The binder covers a patch of a lipoyl-binding domain-containing protein from Secundilactobacillus where strands, a loop and a short helical stretch meet. The strands present hydrophobic side chains among acidic ones, the loop carries a proline beside an aspartate, and the helix offers a leucine flanked by polar amides.

The target sequence is: MATQPSFWTKLVQSIKRLFGGQPEFKPTEKDGVWYQQVKPGVIRMGITADAYQDLGDISFMDFSSPDNKLETGDDLLELEGAKAVETLKSPISGTIIARNNDLLQQTDQLGNRAMKDNWLVEVQSA

The binder is a nanobody, numbered sequentially rather than by an antibody scheme, and it starts as: QVQLQESGGGLVQPGGSLRLSCAASGFTFSRARMSWVRQAPGEGREWVSSINWDGSVTWYADSVKGRFTIARDNVKNTLYLLMDSLKSDDTAVYYCAKRDLPIRRGGYDYWGQGTQVTVSS

Co-folded model of the target and the binder:
């Protein structure tokens, strides 16, 4: 008789919450870059709205280097706007394991998406 | 020293096609972002297209999207611009331009002498 599904269901849901689900978006922000752990050992980083609001229409953005190794303070992203240019710095150290290359082709969409969708890289912690 | 030499321009009818080439030397081409920029008579420079170091990301001005294709050959150190469906508004001198990392260090783009593209009946 399976009268105890709630115990196992609650346990499985707790395990899934620990390992299977994405956390609520509550990033730390520094100098135009937001970052948040999304899995054990993996930090996602992206662009805040104030990273580009004073640059005018963004005409170009790209990663500062093809290298995957990051140190805190390294150049991460180049932003070129109609009024000015900006270089965003990495707030953390680690190894880039994913890049959101689609974002680089969608500069006109930055203000039209939620901040969590303007992600740049995922970094494996050193 | 950085050297960029454009070629492949010419006179073409509207709707025609051209392939521009840019021979590059004096730097590690496979680590450089590259661009095409054009300048029509009496106008300022207009960015046309860019490509990242391995060609995995390309960018196009709205005026050329769907008609132009940027490409690179990192073995031959050559940048290309494939131009289809050419219009009279595409008449310009086309320049190959180098953008380094960090882009703003030094504040300079390098470019060649340019190649003339004329779209006329």
């Amino acid at each position: 008789m399976a009268t105890q599904p709630s115990f196992w269901t609650k346990l499985v849901q707790s395990i899934k919450r620990l390992f299977g689900g994405q956390p609520e978006f509550k990033p730390t922000e520094k100098d135009g870059v937001w970052y948040q752990q999304v899995k054990p050992g993996v930090i996602r980083m992206g662009i805040t709205a104030d990273a580009y609001q004073d640059l005018g229409d963004i005409s170009f953005m790209d990663f500062s280097s093809p290298d995957n190794k990051l140190e805190t303070g390294d150049d991460l992203l180049e932003l070129e706007g109609a009024k000015a240019v900006e270089t965003l710095k990495s707030p953390i150290s680690g190894t880039i394991i994913a890049r959101n290359n689609d974002l680089l082709q969608q500069t006109d969409q930055l203000g039209n998406r939620a901040m969590k969708d303007n992600w740049l890289v995922e970094v494996q912690s050193a | 020293q950085v050297q960029l030499q454009e070629s492949g321009g010419g006179l073409v009818q509207p709707g025609g096609s051209l392939r521009l080439s840019c021979a590059a030397s004096g730097f590690t081409f496979s680590r450089a972002r590259m661009s095409w920029v054009r300048q029509a008579p009496g106008e300022g420079r207009e960015w046309v297209s860019s490509i990242n170091w391995d060609g995995s990301v390309t960018w196009y001005a709205d005026s050329v999207k769907g008609r132009f294709t940027i490409a690179r050959d990192n073995v031959k150190n050559t940048l290309y611009l494939l131009m289809d469906s050419l219009k009279s508004d595409d008449t310009a001198v086309y320049y190959c331009a180098k953008r380094d990392l960090p882009i703003r260090r030094g504040g300079y783009d390098y470019w060649g002498q340019g190649t003339q593209v004329t779209v006329s009946s």

Every structure and binding outcome described here is a computational prediction, not a measurement.

At the start, binder R31 and R33 in CDR1 form salt bridges with target D67 and D62, respectively. In CDR2, W53 lies against the target's loop, V57 and the backbone of T58 meet the helix, and W59 spans strand and helix. CDR3 reaches target F60, S64, E78 and E80. Each variant is built from, and compared with, the best design so far, called the incumbent.

The first variant makes two CDR3 edits, I103H and R104H, and it ranks better. Binder I103 rests against target F60 and E78, whereas H103 hydrogen bonds to E78 and T87. Binder R104 only grazes target T87, whereas H104 lies against F60. The pair plausibly gives the glutamate a polar partner while keeping the phenyl ring covered, though neither edit can be credited alone. This variant becomes the incumbent.

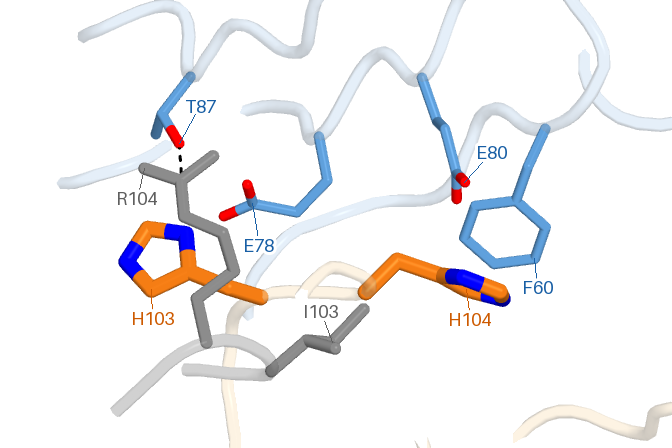
I103H and R104H with target F60, E78, E80 and T87, the old binder laid onto the new pose; old side chains are gray, new ones orange and target residues blue. In every panel, a dashed line is a polar contact in that particular model; only those that persist from model to model count as bonds in the text.

With R31K and H104R together, predicted binding is far weaker. In the incumbent, binder R31 leans on target P66 while pairing with D67, and binder H104 covers target F60. The model cannot place the variant reliably, so its contacts are unknown and either edit could be responsible.

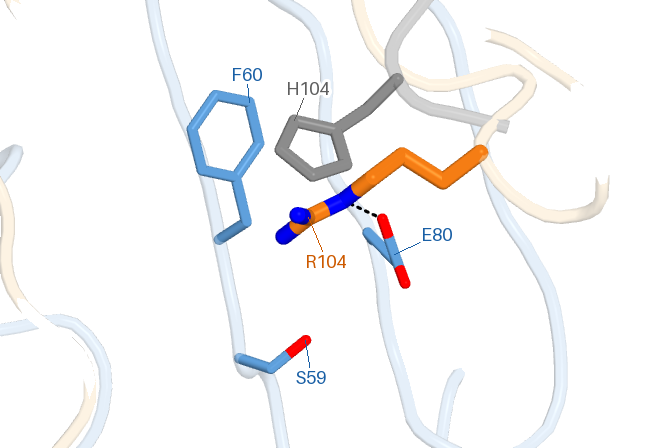
H104R beside target S59, F60 and E80.

Combining R99L and L101H in CDR3 leaves the ranking about the same, and neither edit is kept. In the starting design binder R99 pairs with target E80 and binder L101 touches target S64, but in the incumbent neither holds a lasting contact. Their replacements make none either.

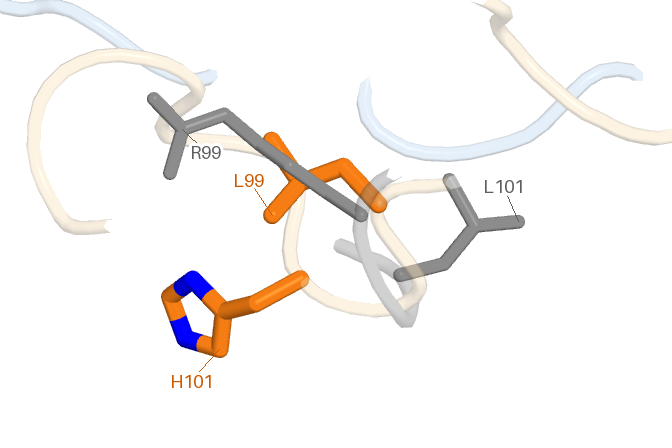
R99L and L101H, with no target residue close enough to draw.

D100N, also in CDR3, is expected to hurt. Binder D100 has no stable partner on the target, and the variant's placement is uncertain, so the contacts do not explain the result. The negative charge may help to organize the binder's own loop.

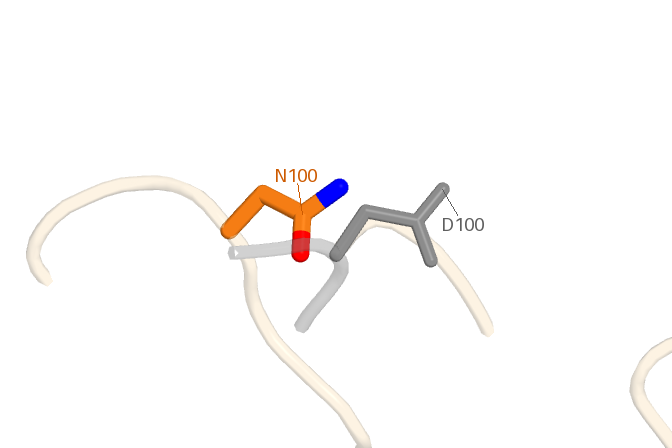
D100N, with no target residue close enough to draw.

R31K on its own ranks far worse, with no dependable bound arrangement. This edit is therefore enough to account for the earlier result with H104R. Lysine keeps the positive charge, so charge alone seems insufficient. Arginine's flat guanidinium group can donate several hydrogen bonds, and probably suits the double task of engaging target D67 and lying against P66.

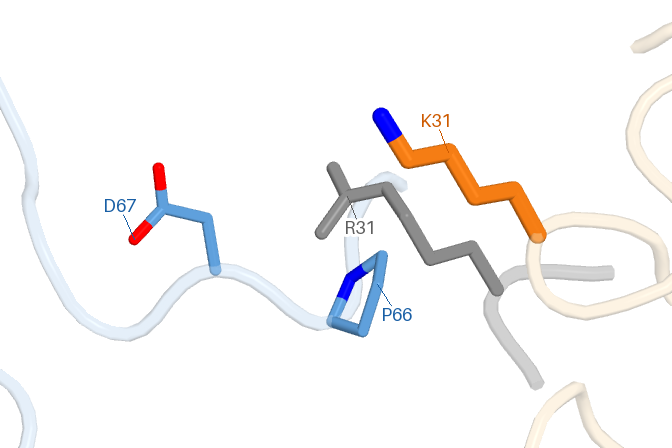
R31K beside target P66 and D67.

The CDR2 edit W53M makes the nanobody far less likely to bind, by the model. Binder W53 sits against target F63, S65 and P66, while the methionine variant cannot be placed with confidence. Methionine is hydrophobic too, but its thin, flexible chain is probably a poor substitute for a broad, rigid ring.

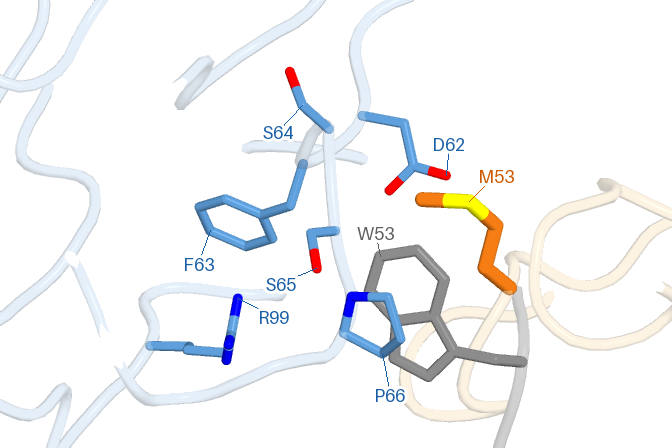
W53M among target D62, F63, S64, S65, P66 and R99.

V57P together with P102V is predicted to be very damaging. Binder V57 nestles against target N101, L104 and Q105 on the helix, and binder P102 just brushes target D75 and E78. The new contacts cannot be read reliably. Adding a proline removes a backbone hydrogen bond donor, and taking one away frees the backbone, so either CDR2 or CDR3 might change shape.

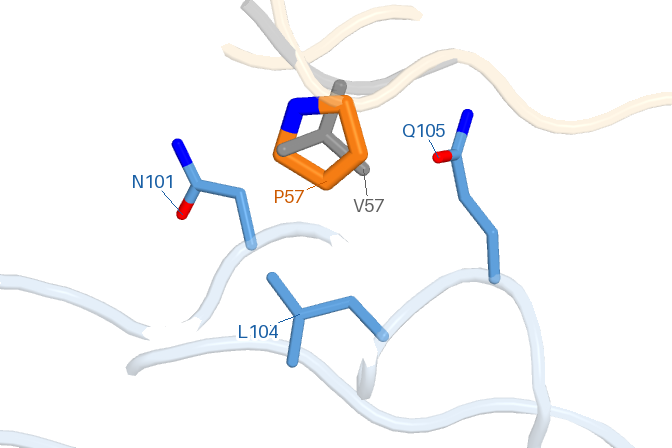
V57P with target N101, L104 and Q105, the variant laid onto the incumbent's pose.

Taken alone, L101H is predicted to be tolerated, ranking about level with the incumbent, which stays. Neither side chain holds on to the target. Elsewhere, binder R105 gains a hydrogen bond to the backbone of target G81, while binder W59 loses its packing against target L104 and its hydrogen bond to that residue's backbone. These changes may offset each other.

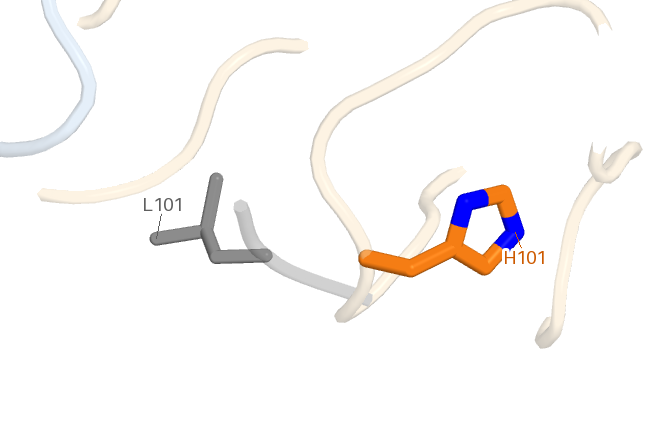
L101H, with no target residue close enough to draw.

A variant carrying P102S and H104V ranks far worse. The edits replace binder P102, which skims target D75 and E78, and the ring of binder H104, which covers target F60. No trustworthy pose emerges. A looser CDR3 and poorer cover of the phenylalanine are both possible causes.

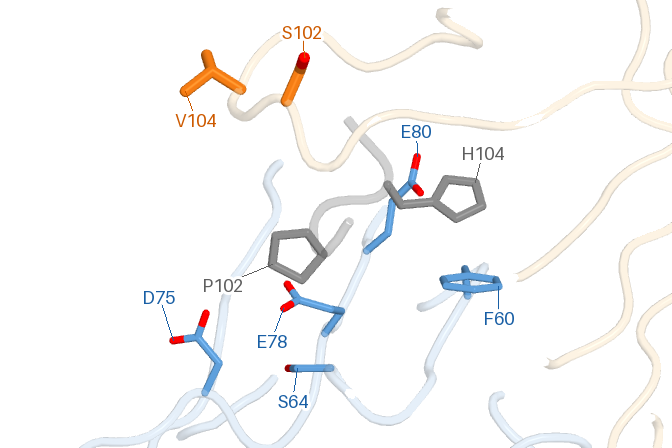
P102S and H104V with target F60, S64, D75, E78 and E80, the variant laid onto the incumbent's pose.

R105L leaves predicted binding essentially unchanged and is not carried forward. In CDR3, R105 lies against target V85, whereas L105 lies against E80. Binder R33 also loses its packing with target F60, and binder W59 with target L104. The positive charge at binder position 105 appears dispensable in this design.

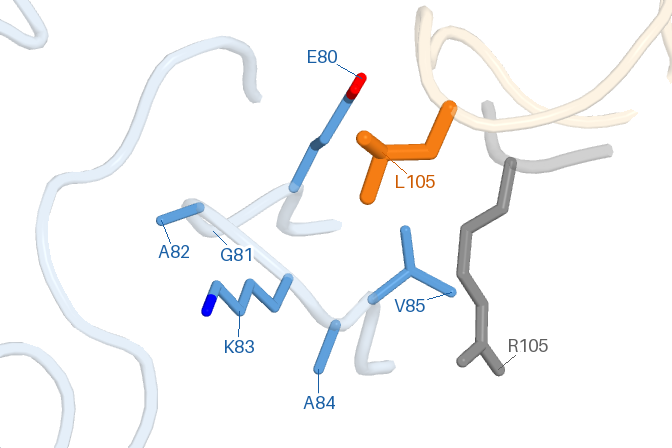
R105L with target E80, G81, A82, K83, A84 and V85, the old binder laid onto the new pose.

V57R paired with P102I is expected to hurt greatly. A long, charged side chain replaces the compact valine against the target's helix, and CDR3 again loses the proline near target D75 and E78. The model finds no convincing placement. Crowding at the helix is plausible, but every variant lacking binder P102 ranks far worse, so the proline could equally be the cause.

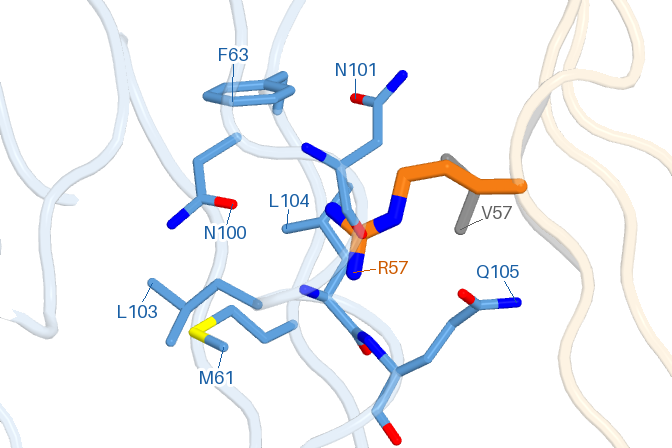
V57R near target M61, F63, N101, L104 and Q105, the variant laid onto the incumbent's pose.

When R33Y is combined with H104F, predicted binding becomes much weaker and the pose is unresolved. Binder R33 lies across target F60 and D62 and forms a salt bridge with the latter, which tyrosine cannot do. Phenylalanine keeps a ring available for target F60 but lacks histidine's polar nitrogens. The lost charge pair is a reasonable suspect, though it is not isolated.

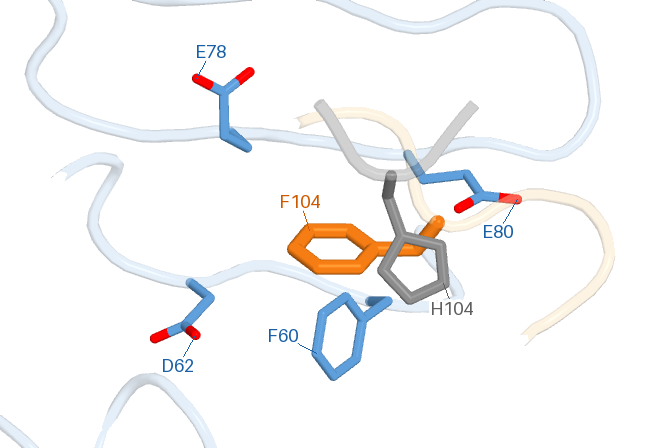
H104F beside target F60, D62, E78 and E80.

The variant with R33S and S56T ranks worse. Serine has neither the reach nor the charge to pair with target D62 as arginine does. In CDR2, binder S56 hydrogen bonds to target N101, and threonine keeps the hydroxyl while adding a methyl group. The first edit is chemically the larger, but the pose is uncertain and their effects cannot be separated.

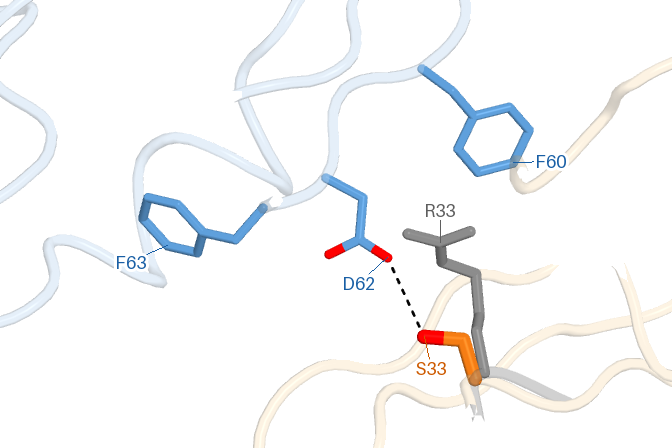
R33S beside target F60, D62 and F63.

With R99L alone, predicted binding is far stronger, and this variant becomes the incumbent. Neither arginine nor leucine at binder position 99 keeps a contact with the target, but the pose shifts and binder L101 now settles against target F60, E80 and V85. The effect seems indirect, perhaps through a rearrangement of CDR3. Recall that R99L brings no gain alongside L101H. Leucine at binder position 101, replaceable while R99 is present, apparently matters once it can reach this partly hydrophobic surface.

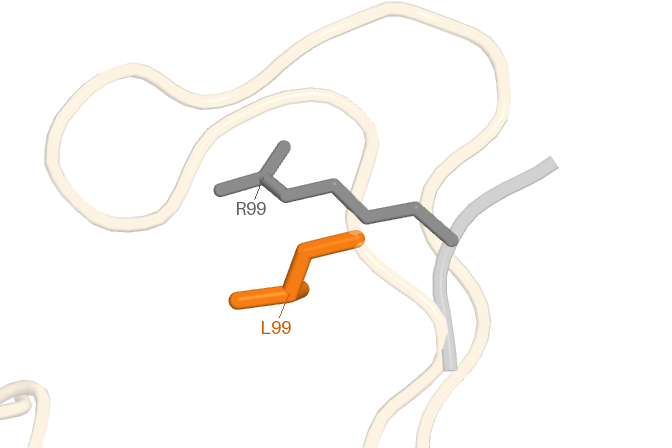
R99L, with no target residue close enough to draw.

On this new incumbent, R33F with H103V is predicted to be severely damaging, and no reliable pose is found. Phenylalanine cannot reproduce the salt bridge from binder R33 to target D62. Binder H103 now lies against target E80 and hydrogen bonds to it through both backbone and side chain, and valine's side chain cannot form such a bond. Either loss of a partner for an acidic residue could explain the result.

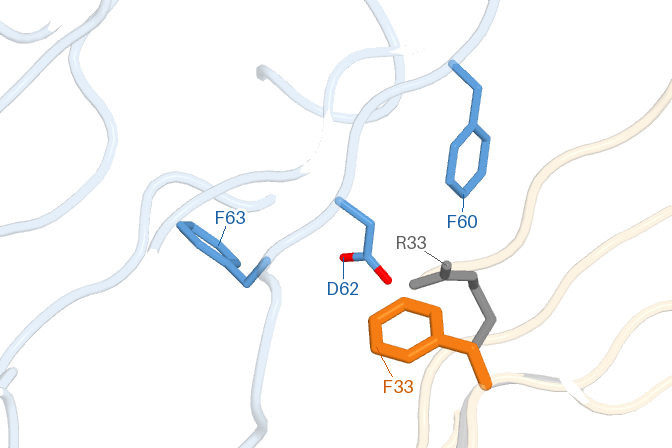
R33F with target F60, D62 and F63, the variant laid onto the incumbent's pose.

S56I and W59S, both in CDR2, give a design that is much less likely to bind, by the model. Binder S56 has only a glancing contact with target N101 in this incumbent. Binder W59, however, spreads over target F60, D62 and L104 and hydrogen bonds to the backbone of L104. Losing that large ring is the likelier cause, although the edits come together and the variant's contacts remain undetermined.

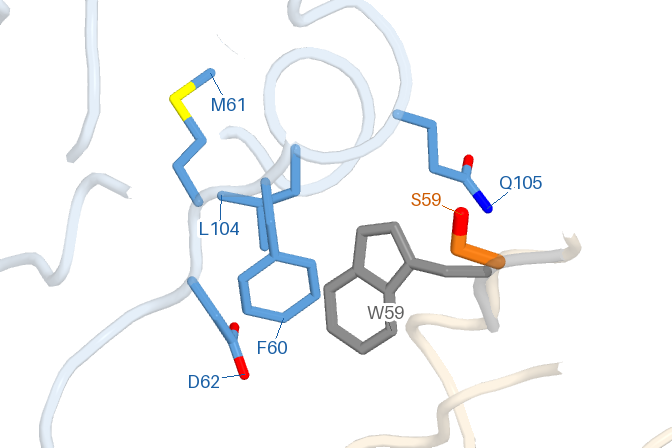
W59S with target F60, M61, D62, L104 and Q105, the variant laid onto the incumbent's pose.

The best design overall carries R99L, I103H and R104H. It ranks far better than the start, and its interface is predicted with moderate confidence.

Its sequence is: QVQLQESGGGLVQPGGSLRLSCAASGFTFSRARMSWVRQAPGEGREWVSSINWDGSVTWYADSVKGRFTIARDNVKNTLYLLMDSLKSDDTAVYYCAKLDLPHHRGGYDYWGQGTQVTVSS

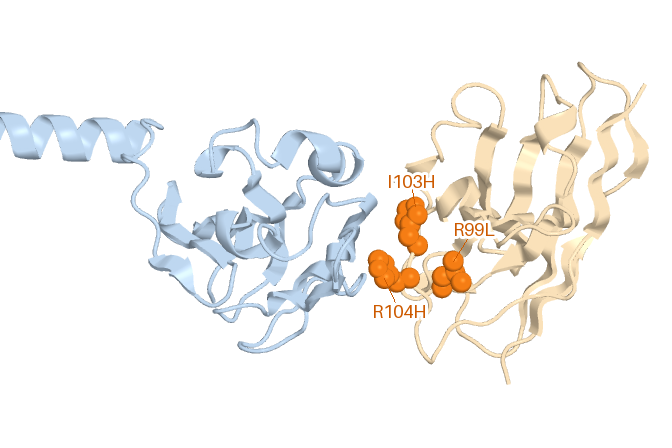
The whole final complex, with the target pale blue, the binder pale orange and side chains that differ from the start as orange spheres.

Against this target, the predictions favor arginines at binder positions 31 and 33, facing target D67 and D62. They favor tryptophans at 53 and 59, over the target's loop and between its strand and helix, with a compact valine at 57 against the helix. Single edits support binder R31 and W53, while the case for R33, V57 and W59 rests on contacts and paired edits.

In CDR3, the favored combination is leucine at 99, which seems to act indirectly, with leucine at 101 against target F60, E80 and V85. Binder P102 adds cover for target F60, and histidines at 103 and 104 hydrogen bond to target E80, though none of these three is tested alone. Binder position 105 appears more permissive. The predictions argue against lysine at 31, methionine at 53, asparagine at 100, and histidine at 101 once L99 is present. Less directly, they discourage removing the CDR3 proline or depriving the target's acidic residues of their charged and polar partners.